Q: The target is bacterial ribose-5-phosphate isomerase A: MSTAKISVAKKAISHIEKKLTNNMVLGIGTGSTVYFFINELILFKNHFKGAVSSSEASTKLLETNGIEVFSLNDVNEIEFYIDGADEVSPDNFLIKGGGGAHTREKIVASASREFICIVDASKMVQRLGTFPLPIEVIPESRSLVARKIVSMGGNPIYRNGFITDQGNQILDVKDLDISEPKELEIYINNIPGVVDNGIFAFNKPGLVLVSN

The starting design is a 75-residue minibinder: MSGLSPNEQARLRFAIYAAALLSDHRGSDDISREDVEEISRRHAIREGLSSDEFEEIMDVLMQNPDLVDAILRAV

Computed backbone of the complex, before any changes:
Amino acid sequence: MSTAKISVAKKAISHIEKKLTNNMVLGIGTGSTVYFFINELILFKNHFKGAVSSSEASTKLLETNGIEVFSLNDVNEIEFYIDGADEVSPDNFLIKGGGGAHTREKIVASASREFICIVDASKMVQRLGTFPLPIEVIPESRSLVARKIVSMGGNPIYRNGFITDQGNQILDVKDLDISEPKELEIYINNIPGVVDNGIFAFNKPGLVLVSN
Amino acid sequence: MSGLSPNEQARLRFAIYAAALLSDHRGSDDISREDVEEISRRHAIREGLSSDEFEEIMDVLMQNPDLVDAILRAV
Repeated sequence: MSTAKISVAKKAISHIEKKLTNNMVLGIGTGSTVYFFINELILFKNHFKGAVSSSEASTKLLETNGIEVFSLNDVNEIEFYIDGADEVSPDNFLIKGGGGAHTREKIVASASREFICIVDASKMVQRLGTFPLPIEVIPESRSLVARKIVSMGGNPIYRNGFITDQGNQILDVKDLDISEPKELEIYINNIPGVVDNGIFAFNKPGLVLVSN
Repeated sequence: MSGLSPNEQARLRFAIYAAALLSDHRGSDDISREDVEEISRRHAIREGLSSDEFEEIMDVLMQNPDLVDAILRAV
């Protein structure tokens, strides 16, 4: 599948390359498709100002190639946010968080003028929910949130041994009915102890690039 | 960086890059070994490293997780 990830990364470069300006800041997601995109982006490092990243991993990859990474607190505008997804619905709703970075990914997406989602065809689904829904939780609240998810019909599984960049834990939730993504995103985020969940129904991409 | 040859600088930049990918791979099932190798190989080619240099550095990093962690702490 690396060929498909390389192909869609090049499509994203083609979409943005002639729009780059020396004062432009890009938002950069996390995950292997994004890492292929970063590898292509390096060729244009002198054509834009720098990046805001969604993870420590992406920060390291950008910085080692001479792309400056800014704190979101220090930038006014992010033109393009480039990121992958675990599932993409026909309405461009997403599940993200397989890599545990969805909280910062949603923050950077919300700060960006255009969210460009890059996926191979295997991520395209008719309805969300085959991929387990990641939920970032405050560690003290893990069991409380898990019990509430069970009461909703979900099957929460603790991602043992994983700590998010924020210092929190992940529940991966199977068997949820995600037929109403906007309503479910709000409901889960309103549970005390939830930091953010992997549904992107409000901060969804305006453009989805797909490669086989 | 002062006192390093261009080739030594290229190897160092690659080692930092590969360490970051390997660290992310350890923390997530989403990034396959195949993806790590392909991304790293493309970067090594861009840095002008030989195939032998690529394989040597990758083998050392894969066999030494503590070294990966030390590299990332140092930068």

How does it sit on the target?

A: All structures and binding outcomes here are computed, not measured. The binder's first helix lies against target Tyr35 and the helical stretch from Ala57 to Asn65. The following loop places Ile31 by target Ser32 and Tyr35. The second helix runs along target Ile6, Phe36, Asn39 and Ile42, with binder Asp35 forming a salt bridge to target Lys5.

Q: Binder Glu38, in the second helix, rests against target Ile6 and Phe36. Could Glu38→Pro give a tighter hold?

A: No, the predicted hold is far looser, and no reliable pose emerges. Proline lacks a backbone amide hydrogen and probably disrupts the helix.

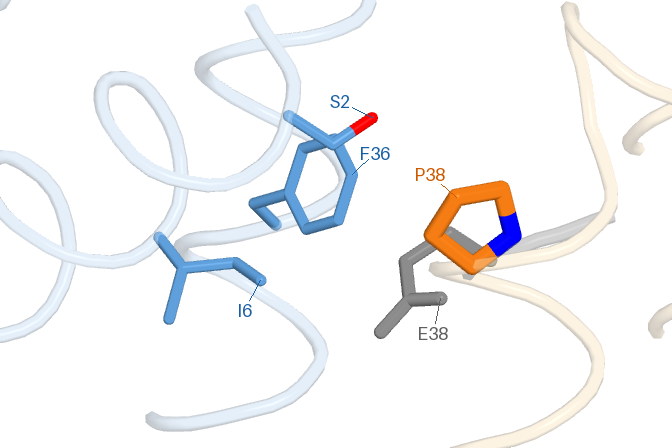
Glu38→Pro laid onto the earlier design's pose, with the old side chain gray, the new one orange, and target Ser2, Ile6 and Phe36 blue. Here and below, any dashes link polar atoms that lie close in one sampled model; some don't hold up in repeat predictions, and the text doesn't count them.

Q: Does Glu38→Tyr, at that same spot, cost anything in binding?

A: No, it gains predicted binding and becomes the running best. Tyr38 also meets target Ile6 and Phe36, and its ring likely suits these nonpolar neighbors better than a carboxylate does. Binder Asp30 also picks up hydrogen bonds to target Lys5 and Ser32, though some contacts elsewhere drop away.

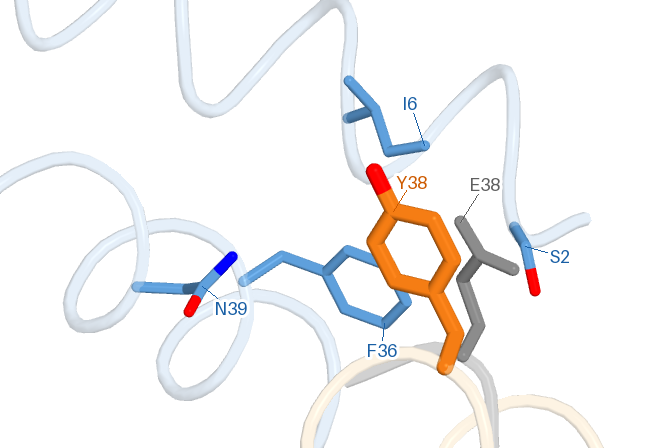
Glu38→Tyr with target Ser2, Ile6, Phe36 and Asn39.

Q: Binder Ala20, in the first helix, now touches target Lys60. Would Ala20→Ile tighten or loosen the grip?

A: Neither, by the prediction, so alanine stays. Isoleucine reaches target Ala57 and Leu61 as well as Lys60, but binder Tyr17 and His43 lose touch with target Thr64. The gains and losses may cancel.

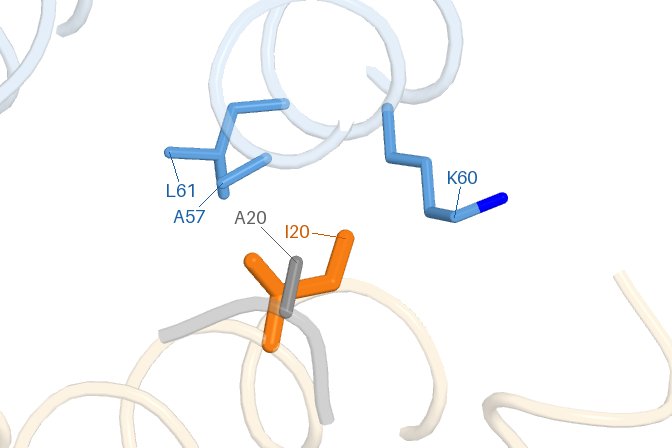
Ala20→Ile with target Ala57, Lys60 and Leu61.

Q: In the binder's second helix, Arg46 hydrogen-bonds to target Asn39 and leans on Ile42. Would Arg46→Ala be a gain or a loss?

A: A large predicted loss, and the mutant cannot be placed with confidence. A methyl group presumably replaces neither arginine's long stem nor its hydrogen-bonding tip.

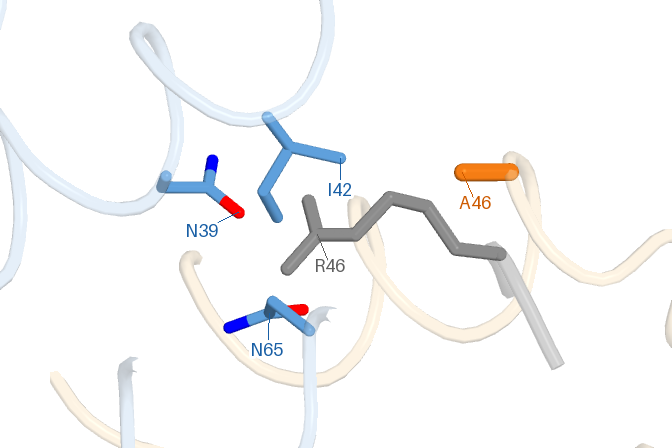
Arg46→Ala with target Asn39, Ile42 and Asn65.

Q: Binder Arg13, in the first helix, only grazes target Thr64. Which binds more tightly, the Arg13→Pro mutant or the running best?

A: The running best is predicted to. The mutant has no dependable pose. With so little contact to lose, the likelier cause is proline distorting the helix.

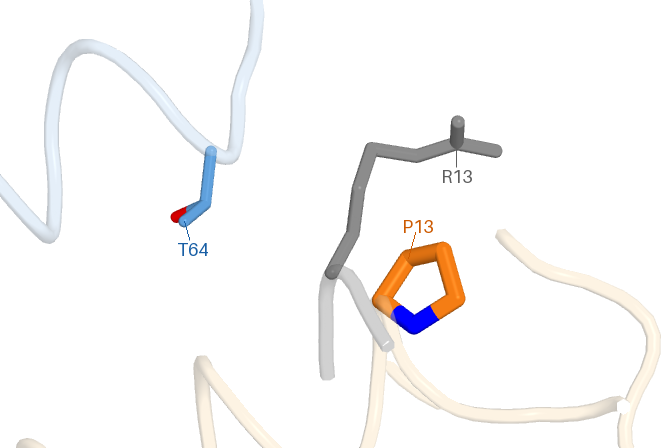
Arg13→Pro with target Thr64.

Q: The binder's loop residue Ile31 sits against target Ser32 and Tyr35. Does Ile31→Ser make a better, worse or equivalent binder?

A: A worse one, as modelled. Serine just brushes target Lys5 and Ser32, and binder Asp30 loses hydrogen bonds to Ser32. Isoleucine's bulk may help seat the loop.

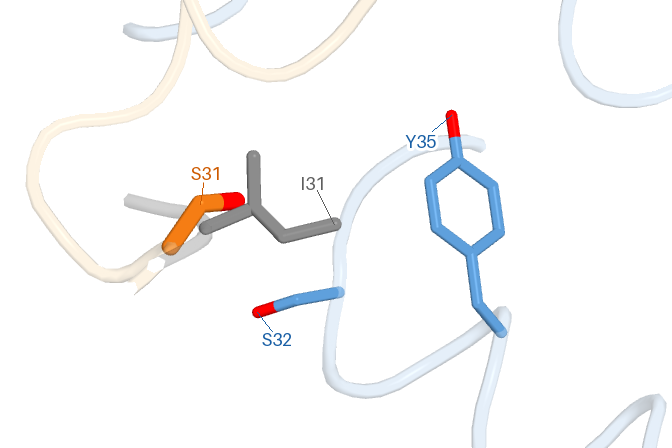
Ile31→Ser with target Ser32 and Tyr35.

Q: Back at binder Ala20, beside target Lys60, could Ala20→Thr give a tighter hold?

A: Yes, a far tighter predicted hold, and Thr20 joins Tyr38 in the running best. It nestles against target Ala57 and Leu61. Binder Arg13 gains contact with target Thr64 and binder Ile39 with target Asn39, while binder Tyr17 leaves target Asn65. Isoleucine reaches Ala57 and Leu61 without benefit, so threonine's smaller size may be what lets the surrounding interface settle.

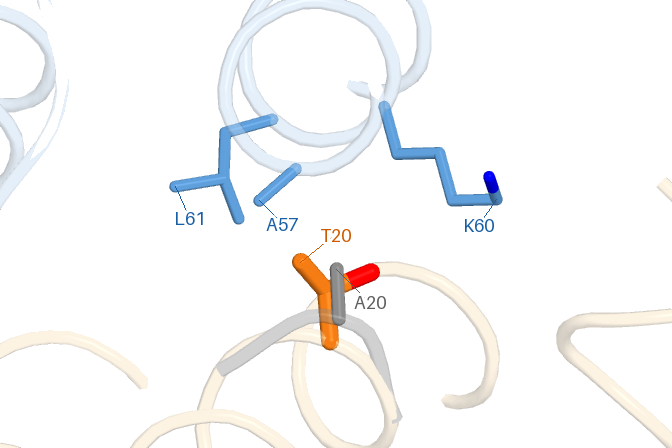
Ala20→Thr with target Ala57, Lys60 and Leu61.

Q: Binder Tyr17, in the first helix, lies on target Leu61. Does Tyr17→Trp cost anything?

A: Yes, much predicted binding is lost. Tryptophan touches more of the target, spanning Ile38, Ile42, Leu61 and Asn65. However, binder Ile16 parts from target Lys60, binder His43 parts from target Thr64, and binder Arg46 loses a hydrogen bond to target Asn65. The larger ring may push these neighbors out of place.

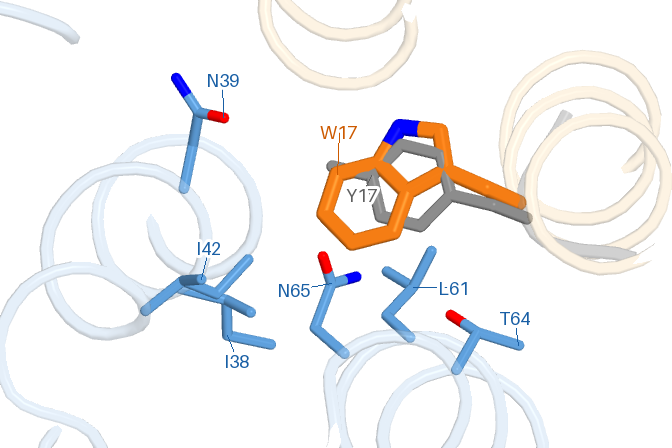
Tyr17→Trp with target Ile38, Asn39, Ile42, Leu61, Thr64 and Asn65.

Q: Next door, binder Ile16 contacts target Lys60 and Thr64. Would Ile16→Leu tighten or loosen the grip?

A: It is expected to loosen it. Leucine touches the same residues, so the contacts do not explain the difference.

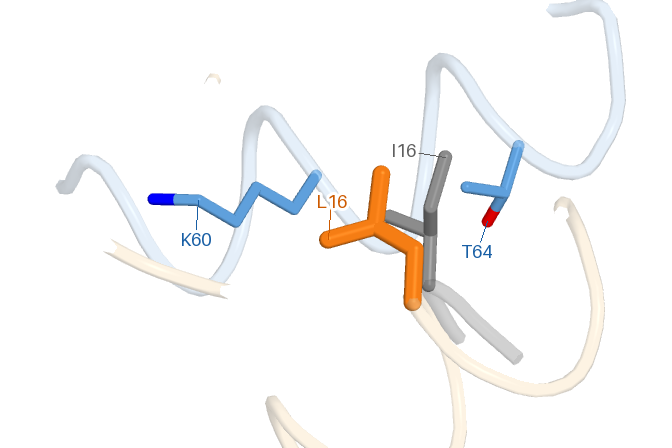
Ile16→Leu with target Lys60 and Thr64.

Q: Binder Arg46 now hydrogen-bonds to target Asn39 and Asn65 while resting on Ile42. Would Arg46→Glu be a gain or a loss?

A: A loss in computed binding. Glutamate merely skims target Leu43, and the binder's loop gives up contacts with target Ser32 and Tyr35. A salt bridge appears between binder Arg42 and target Glu40, but apparently cannot compensate. Together with the alanine mutant, this suggests that arginine's reach and hydrogen-bond donors matter.

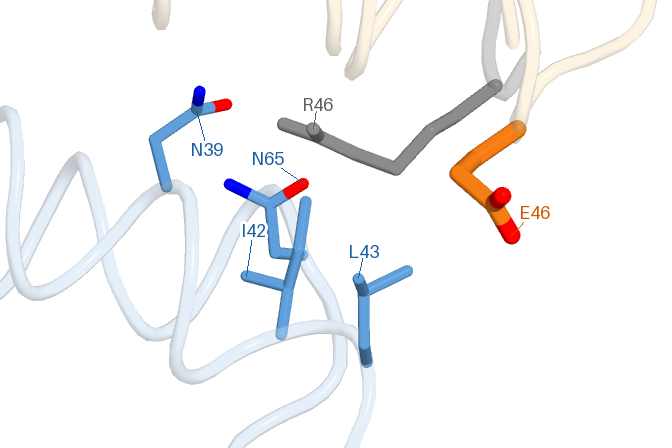
Arg46→Glu with target Asn39, Ile42, Leu43 and Asn65.

Q: Val75, at the binder's C-terminus, touches target Lys60. Which binds more tightly, the Val75→Asp mutant or the running best?

A: The running best, by a wide predicted margin. Aspartate might seem a natural partner for lysine, but it makes no lasting target contact, and the binder takes a different pose. Valine may help by lying against the nonpolar part of that lysine.

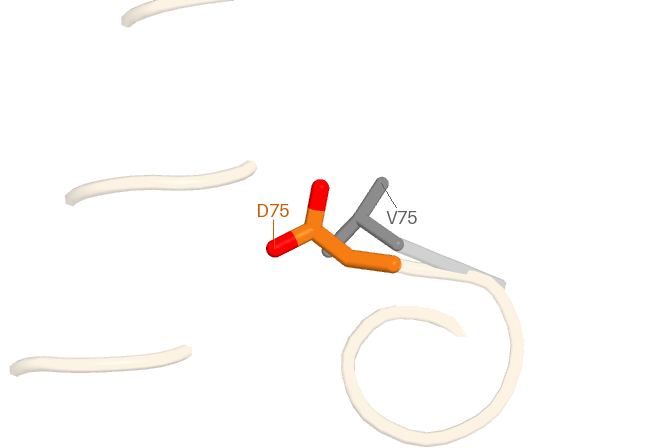
Val75→Asp, with the old binder laid onto the new pose and no target residue close enough to draw.

Q: Binder Ile39, in the second helix, meets target Tyr35, Phe36 and Asn39. Is the Ile39→Leu mutant better, worse or equivalent?

A: It is a better binder in the prediction, so Leu39 enters the running best. Its partners are unchanged and leave the gain unexplained. Leucine generally favors helices more than isoleucine does, but the same replacement hurts at binder position 16, so local fit may matter more.

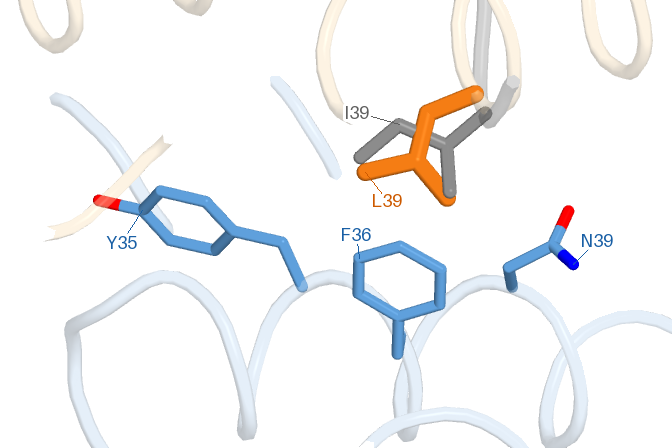
Ile39→Leu with target Tyr35, Phe36 and Asn39.

Q: Returning to binder Tyr17 on target Leu61, could Tyr17→Phe give a tighter hold?

A: No, the modelled hold stays similar, and tyrosine is kept. Phenylalanine still covers Leu61, suggesting that a ring of this size is enough and the hydroxyl adds little.

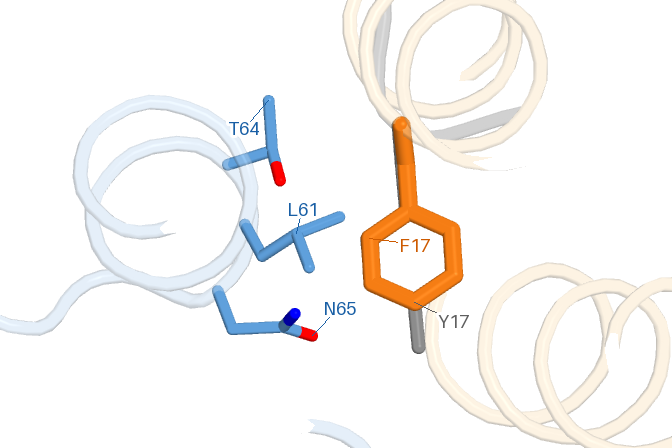
Tyr17→Phe with target Leu61, Thr64 and Asn65.

Q: Binder His43, in the second helix, touches target Thr64 and hydrogen-bonds to Asn65. Does His43→Met cost anything?

A: No, predicted binding holds, though without a gain histidine stays. Methionine lies against both residues, so the hydrogen bond seems dispensable when a side chain fills that space.

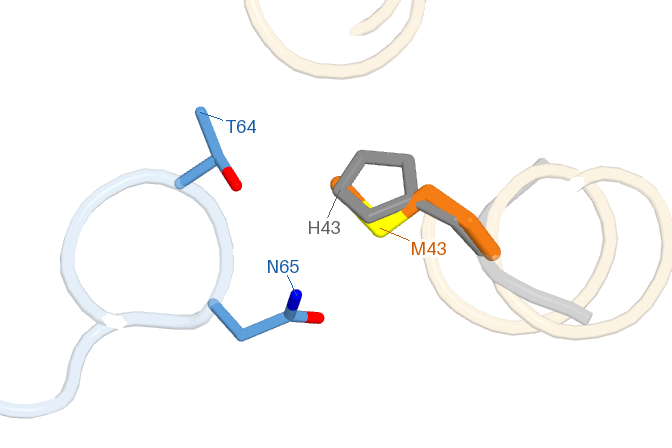
His43→Met with target Thr64 and Asn65.

Q: Its neighbor, binder Arg42, has only a glancing contact with target Asn39. Would Arg42→Thr tighten or loosen the grip?

A: Likely neither, as the computed grip is about the same, and arginine remains. Threonine also hardly reaches Asn39, so this position probably contributes little.

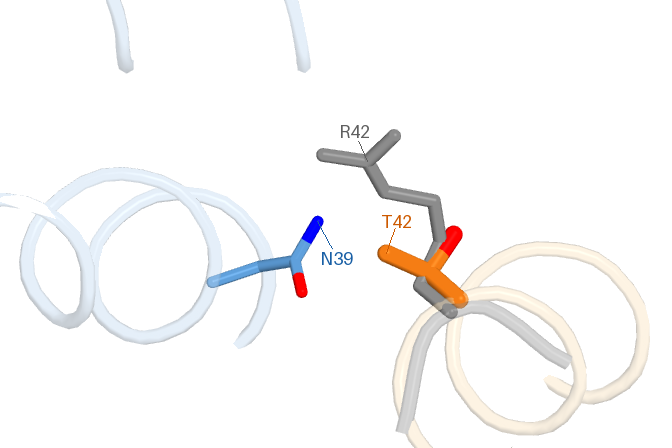
Arg42→Thr with target Asn39.

Q: Which design comes out best overall?

A: The one carrying Ala20→Thr, Glu38→Tyr and Ile39→Leu. It is predicted to bind far better than the start, and its interface is modelled with confidence.

Its sequence is: MSGLSPNEQARLRFAIYAATLLSDHRGSDDISREDVEYLSRRHAIREGLSSDEFEEIMDVLMQNPDLVDAILRAV

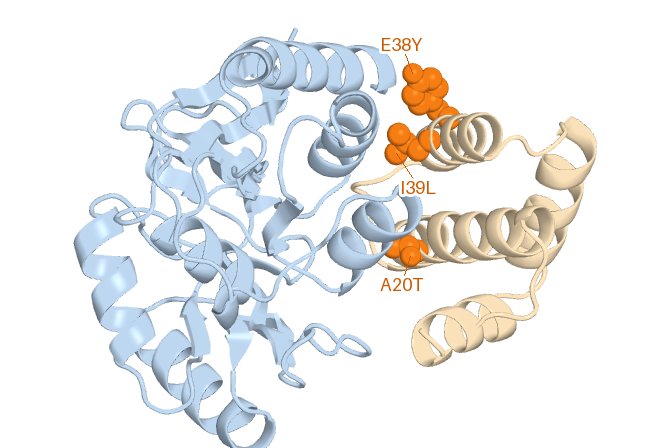
The whole final complex, with the target pale blue, the binder pale orange, and side chains that differ from the start as orange spheres.

Q: What does this target want from a binder?

A: The predictions favor well-sized side chains on two neighboring patches. Around target Ile6, Tyr35 and Phe36, they prefer an aromatic tyrosine to glutamate at binder position 38, and leucine to isoleucine at 39. Along target Ala57, Lys60, Leu61 and Thr64, they favor a compact threonine at binder position 20, a single aromatic ring at 17, isoleucine at 16 and a nonpolar valine at 75.

They also favor keeping binder Arg46, which reaches target Asn39 and Asn65, and binder Ile31 beside target Ser32. Binder Asp24, Asp30 and Asp35 supply further polar contacts in the model, though no mutant tests them. Binder positions 42 and 43 look more tolerant.

The predictions disfavor proline in the interface helices, tryptophan at 17, a small polar residue at 31, a shortened side chain at 46, and acidic residues at 46 or 75. Touching more of the target is not enough, since a larger side chain can cost its neighbors their own contacts.